Student: What are we starting from?

The target, protease inhibitor Inh from Rhodobacterales: MMRCLVACLICAATPLWAEEPLDGAAFEARVTGKTLTFQVQGQSYGAEQYLPGRRVIWAFDGGPCHAGHWFEPDPGRICFRYDHDPGDLQCWAFFDDGGQLRARFEGALPQDDLIEARRSPVPLACPGPDVGV

The binder, a nanobody numbered sequentially along its chain: QVQLVESGGGLAKPGGSLRLSCVATGTISDAISVGWYRQAPGKDRELVAEIKLRIFKKYADSVKGRFTISRDDAKNAVYLQMSDLKSEDTAVYYCNIKIPRDSYYYSDYDDYWGQGTRVTVSS

Here is the predicted structure of the unmutated complex.
Amino acid sequence: MMRCLVACLICAATPLWAEEPLDGAAFEARVTGKTLTFQVQGQSYGAEQYLPGRRVIWAFDGGPCHAGHWFEPDPGRICFRYDHDPGDLQCWAFFDDGGQLRARFEGALPQDDLIEARRSPVPLACPGPDVGV
Amino acid sequence: QVQLVESGGGLAKPGGSLRLSCVATGTISDAISVGWYRQAPGKDRELVAEIKLRIFKKYADSVKGRFTISRDDAKNAVYLQMSDLKSEDTAVYYCNIKIPRDSYYYSDYDDYWGQGTRVTVSS
């Protein structure tokens, strides 16, 4: 009588590899002096120019430019403060994904990660709200 | 100055659906956040759903899996698709849009609210 117990079927858990985000020094070395464009799920999202002194200029796709800066309040947590909304702190984790940056907004799902599409030394072209002709 | 016009509220049965719309009188493509809040009688206004930084959707735990927020920048509109409605979803629903100001560095956005649209869920 083999009423065997076969118990054990914990065959579910495939371990997820946790990537380690760049710290501020590694992030700074990667981005300073460059303009990066970002996509989300293959669609153009925006671009950011990274300047010396941890300064930035950001534009959403089709939108005006906004100046700001970044800092690292905790290791691997990169936070941005833009001059037009100084009360709203935007914090991200940045990952090196095969030579591309991948950015995760704090608390967001991985499927909404921004992916670096282009990196260039050319400054961001800013059409500003006062651009005449 | 942006004005918001909400619509789509009304009476629904439990398990039913409604779609709320919020149309702005100006462009919302540069908005830092768009969202829906609700206030039930005798309660504080609470966040229901928001989109931050154009794409990052966040939901109150009580509505996750039942409500979907979306935006259409070409129509200057924000939507809340409400499904599987429950009696506790009964409230006045308010649209909120935060748009960055163009000119100065203190507290630099304008915070716009609609006048509300009533949702009643009853058997």

Where do they meet?

Tutor: The binder's CDR2 lies against target strands carrying Val40, Tyr45, Phe60, Trp92 and Phe105, with CDR3 near the target's Asp85 loop. All structures and outcomes here are computed, with no experiment behind them.

Student: Each trial mutates the parent, the best binder so far. What comes of Leu53 to Phe with Phe56 to Val?

Tutor: The pair is predicted to weaken binding greatly, leaving no reliable pose. In the parent, Leu53 rests on the target's Phe60, Gln90 and Phe105, and Phe56 on its Trp92, Phe105, Ala108 and Asp112. One replacement may crowd its space while the other underfills it.

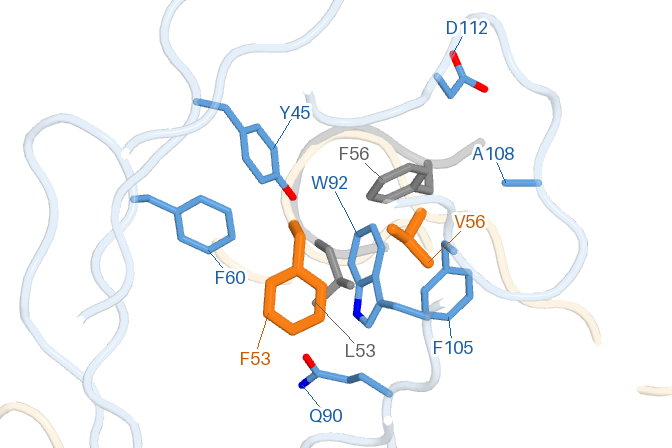
Leu53 to Phe and Phe56 to Val near target Phe60, Trp92 and Phe105, with old side chains gray, new ones orange and target residues blue. Dashes in these pictures mark polar contacts in a single prediction; the text counts only contacts that most of the models share.

Student: And Ile32 to Leu, Leu53 to Val and Tyr105 to Asp?

Tutor: The calculation strongly disfavors them, and the docking becomes uncertain. Ile32 in CDR1 only grazes the target and the binder's Tyr105 has no lasting contact, so I suspect the shorter side chain at 53.

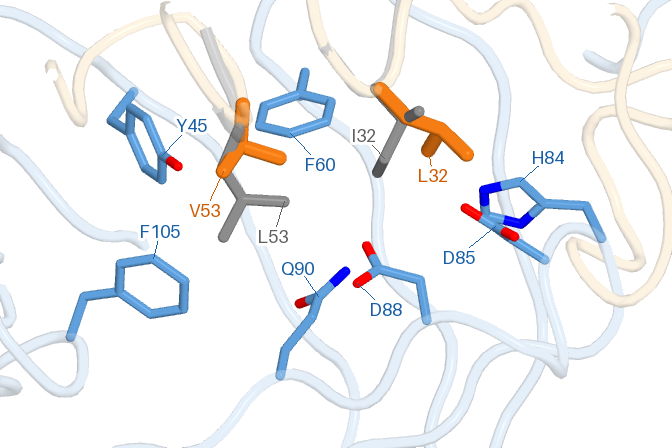
Leu53 to Val and Ile32 to Leu, overlaid on the parent's pose near target Phe60, Asp85 and Phe105.

Student: What about Asp30 to Asn with Phe56 to Lys?

Tutor: That is predicted to be very damaging, with no trustworthy pose. Asp30 has no regular partner, so the likelier cause is putting a charge where a ring meets the target's aromatics.

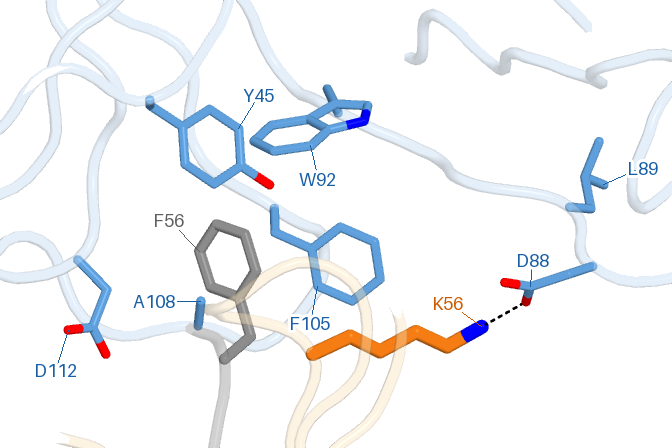
Phe56 to Lys near target Trp92 and Phe105.

Student: Leu53 to Thr with Arg54 to Lys?

Tutor: It is far inferior by the score, again without a dependable pose. Threonine offers less hydrophobic surface than leucine, and lysine may not reproduce Arg54's contact with target Phe60 and hydrogen bond to the Asp61 backbone.

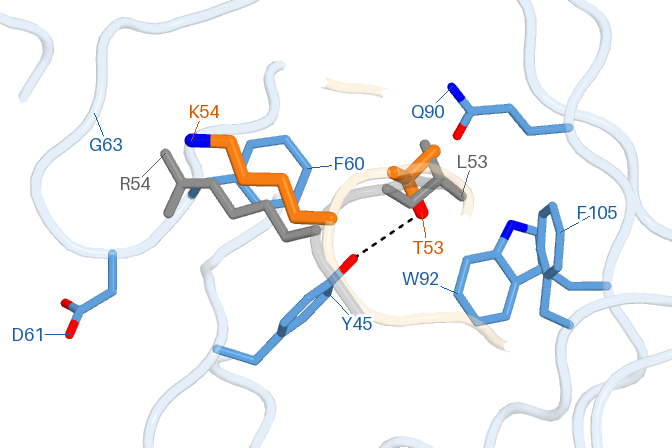
Leu53 to Thr and Arg54 to Lys near target Phe60, Asp61 and Phe105.

Student: How do Lys57 to Arg, Ser103 to Asp and Asp108 to Asn fare?

Tutor: They are predicted to strengthen binding and give the new parent. Lys57 had no stable partner, whereas Arg57 forms a salt bridge with target Asp112 and backbone hydrogen bonds to Asp112 and Leu109. In CDR3, Asp103 newly engages target Pro64 and His66, while Asn108 gives up a faint touch on His84. The credit cannot be divided.

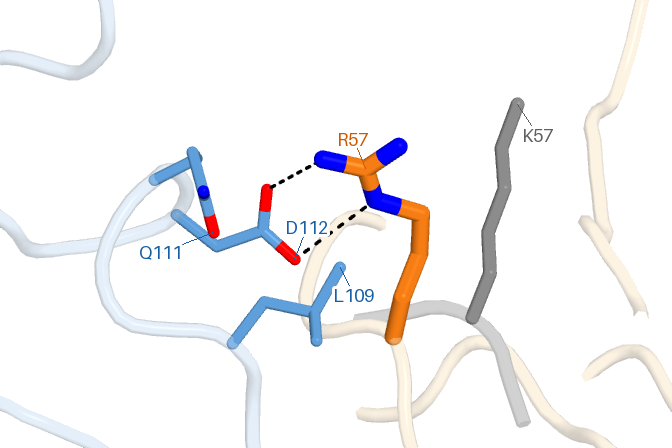
Lys57 to Arg near target Leu109 and Asp112.

Student: What happens with Phe56 to Ile, Lys58 to His and Ser107 to Thr?

Tutor: The set is computed to be highly unfavorable. Ile56 keeps target Trp92 and Phe105 but loses Tyr45, Ala108, Asp112 and Leu114. His58 retains only Gly107, dropping lysine's hydrogen bond to the Glu106 backbone, and Thr107 trades a backbone hydrogen bond with target His84 for simple packing.

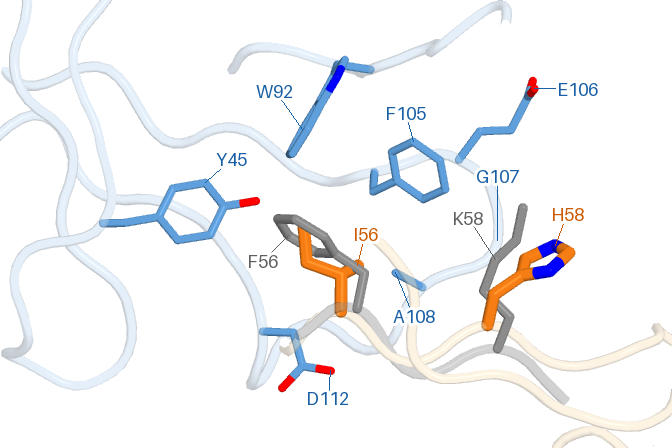
Phe56 to Ile and Lys58 to His near target Trp92, Phe105 and Glu106.

Student: Phe56 to Pro with Tyr104 to Asp?

Tutor: Predicted binding weakens sharply, and the pose shifts. Proline misses target Phe105, Ala108 and Asp112, and Asp104 loses tyrosine's hold on Pro64 and His66.

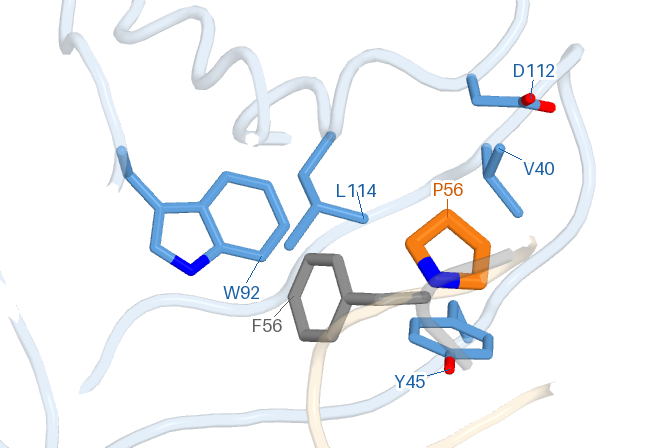
Phe56 to Pro near target Tyr45 and Trp92, with the parent laid onto the new pose.

Student: And Ile32 to Ser with Asp103 to Thr?

Tutor: The calculation disfavors them. Little Ser32 no longer reaches target Phe60, and Thr103 leaves Pro64 and His66. Arg57's backbone hydrogen bonds disappear too, suggesting that the effect spreads across the interface.

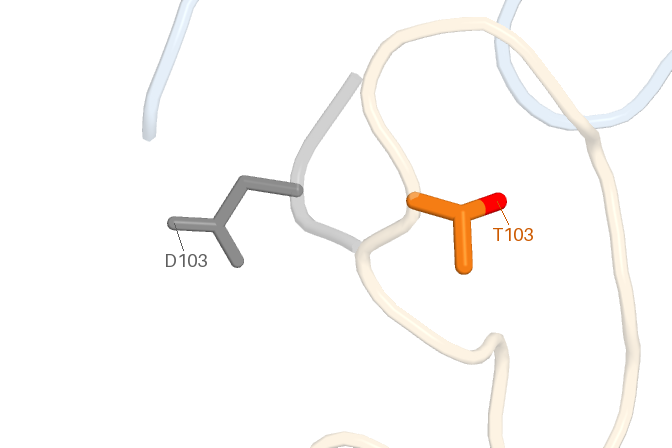
Asp103 to Thr, with the parent laid onto the new pose and no target residue near enough to draw.

Student: What of Arg54 to Asn, Tyr104 to Arg and Tyr106 to Ser?

Tutor: Together they are predicted to be severely damaging. All three positions disengage: 54 from target Phe60, 104 from Pro64 and His66, and 106 from His84 and Asp85. Removing two rings probably costs CDR3 much of its packing surface.

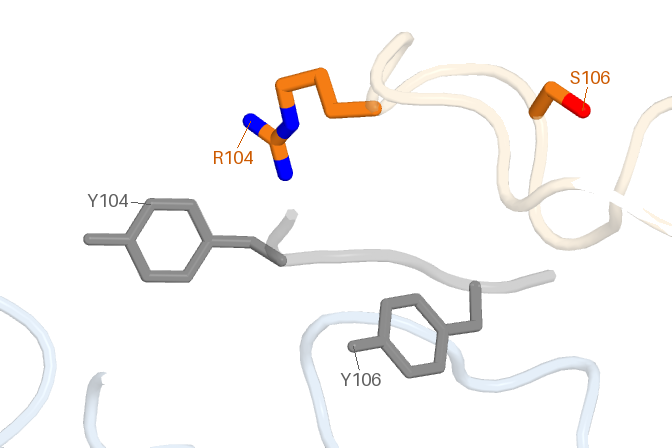
Tyr104 to Arg and Tyr106 to Ser, with the parent laid onto the new pose and no target residue within drawing range.

Student: Arg54 to Tyr with Ser107 to Gly?

Tutor: This pair is computed to be favorable and is carried forward. Tyr54 lies on target Phe60 as arginine did, and a ring may suit that aromatic partner better. Gly107 loses the backbone hydrogen bond with His84, so the contacts alone do not explain the gain.

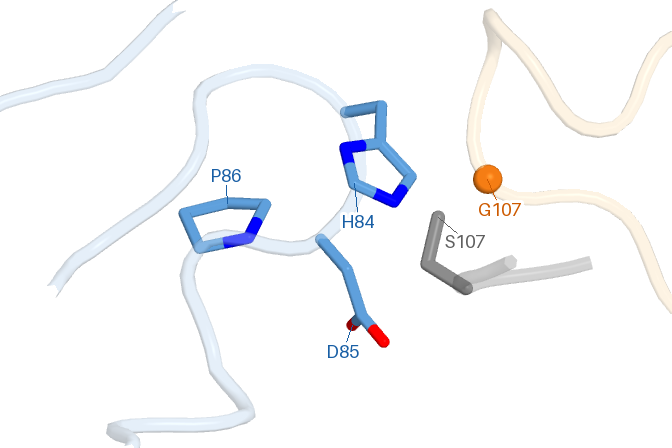
Ser107 to Gly near target His84, Asp85 and Pro86.

Student: How about Ile55 to Leu with Tyr104 to Arg?

Tutor: The variant is much inferior by the score. Leu55 keeps isoleucine's partners, target Val40 and Tyr45. Arg104 merely brushes His66, where this parent's tyrosine lies against His66 and His84. That is the visible loss, though leucine's shape could also matter.

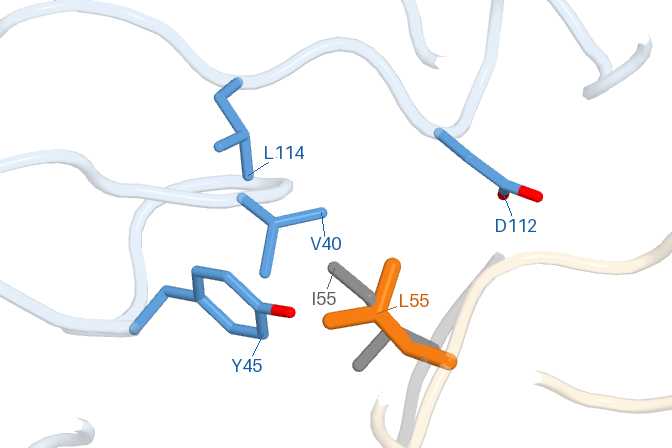
Ile55 to Leu near target Val40 and Tyr45.

Student: Leu53 to Ser with Phe56 to Pro?

Tutor: These are predicted to weaken binding drastically, and no convincing pose emerges. Both large hydrophobic side chains on target Phe105 shrink at once, and proline also constrains the loop's backbone.

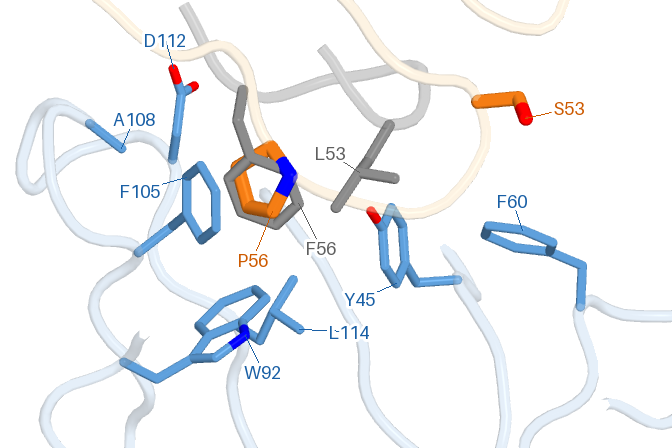
Phe56 to Pro and Leu53 to Ser near target Tyr45, Trp92 and Phe105.

Student: What does Ser33 to Asn with Ile55 to Val do?

Tutor: It is predicted to be advantageous, and both mutations join the parent. Neither serine nor asparagine at 33 holds the target, and Val55 keeps target Val40 and Tyr45. The smaller branched side chain might fit more comfortably, but the contacts show no reason.

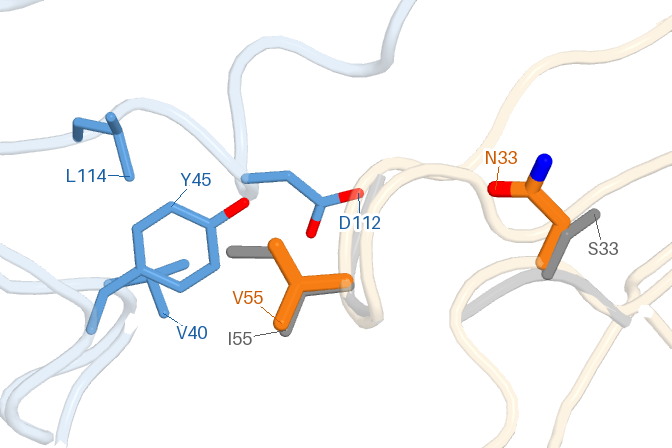
Ile55 to Val and Ser33 to Asn, with target Val40 and Tyr45.

Student: And Tyr104 to Gln with Gly107 to Leu?

Tutor: They are predicted to be tolerated, with little change, so the parent stays. Gln104 exchanges target Pro64 and His66 for Pro129. Leu107 settles against His84 and the binder's Tyr106 picks up His66, which may compensate.

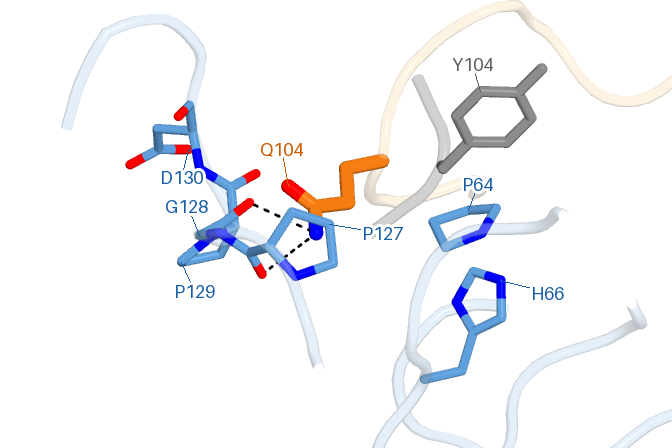
Tyr104 to Gln near target Pro64, His66 and Pro129.

Student: Phe56 to Ile, Arg57 to Lys and Tyr104 to Lys?

Tutor: The calculation heavily disfavors this combination. Ile56 again reaches only target Trp92 and Phe105. Lys57 preserves the Asp112 salt bridge but loses Leu109, and Lys104 abandons Pro64 and His66. Keeping that charge pair is apparently not enough.

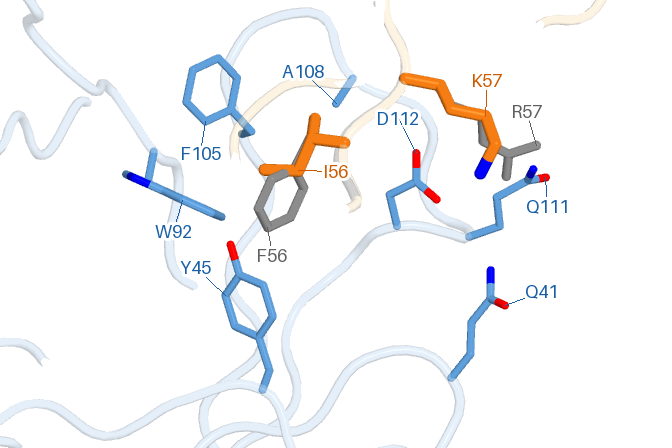
Phe56 to Ile and Arg57 to Lys near target Trp92, Phe105 and Asp112.

Student: What about Tyr54 to Glu with Tyr109 to Phe?

Tutor: They are computed to be unfavorable. Glu54 comes away from target Phe60. Phe109 lacks tyrosine's hydroxyl, and both the hydrogen bond to target His84 and the packing on Asp85 vanish.

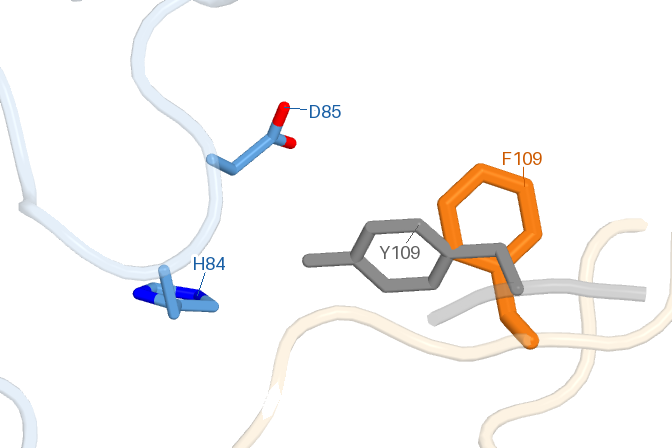
Tyr109 to Phe near target His84 and Asp85.

Student: Which design comes out best overall?

Tutor: The parent carrying Ser33 to Asn, Arg54 to Tyr, Ile55 to Val, Lys57 to Arg, Ser103 to Asp, Ser107 to Gly and Asp108 to Asn. It is far superior to the start by the score, with a confidently modelled interface.

Its sequence: QVQLVESGGGLAKPGGSLRLSCVATGTISDAINVGWYRQAPGKDRELVAEIKLYVFRKYADSVKGRFTISRDDAKNAVYLQMSDLKSEDTAVYYCNIKIPRDDYYYGNYDDYWGQGTRVTVSS

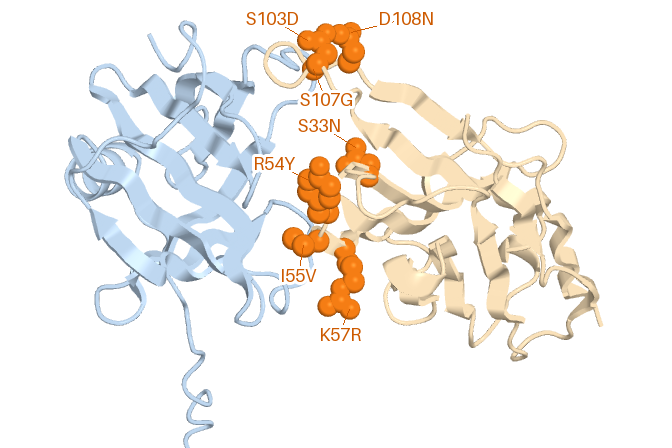
The final complex, target pale blue and binder pale orange, with side chains that differ from the start as orange spheres.

Student: So what does this target want from a binder?

Tutor: The predictions favor a hydrophobic CDR2 core: Leu53 against target Gln90 and Phe105, and Phe56 spanning Tyr45, Trp92, Phe105 and Leu114. Beside these, they favor a ring at 54 and isoleucine at 32 for target Phe60, and a compact branched residue at 55 for Val40 and Tyr45.

Around that core, the favored design uses long basic side chains: Lys52 pairs with target Asp88, Arg57 with Asp112, and Lys58 reaches the Glu106 backbone. In CDR3, Tyr104 covers target Pro64 and His66, though glutamine is tolerated alongside Leu107, and Tyr109 hydrogen-bonds to His84.

The predictions argue against replacing Leu53 or Phe56, placing a charge at 104, or putting a short polar or acidic residue at 54. Every trial combines mutations, so these preferences are inferred from patterns rather than isolated effects.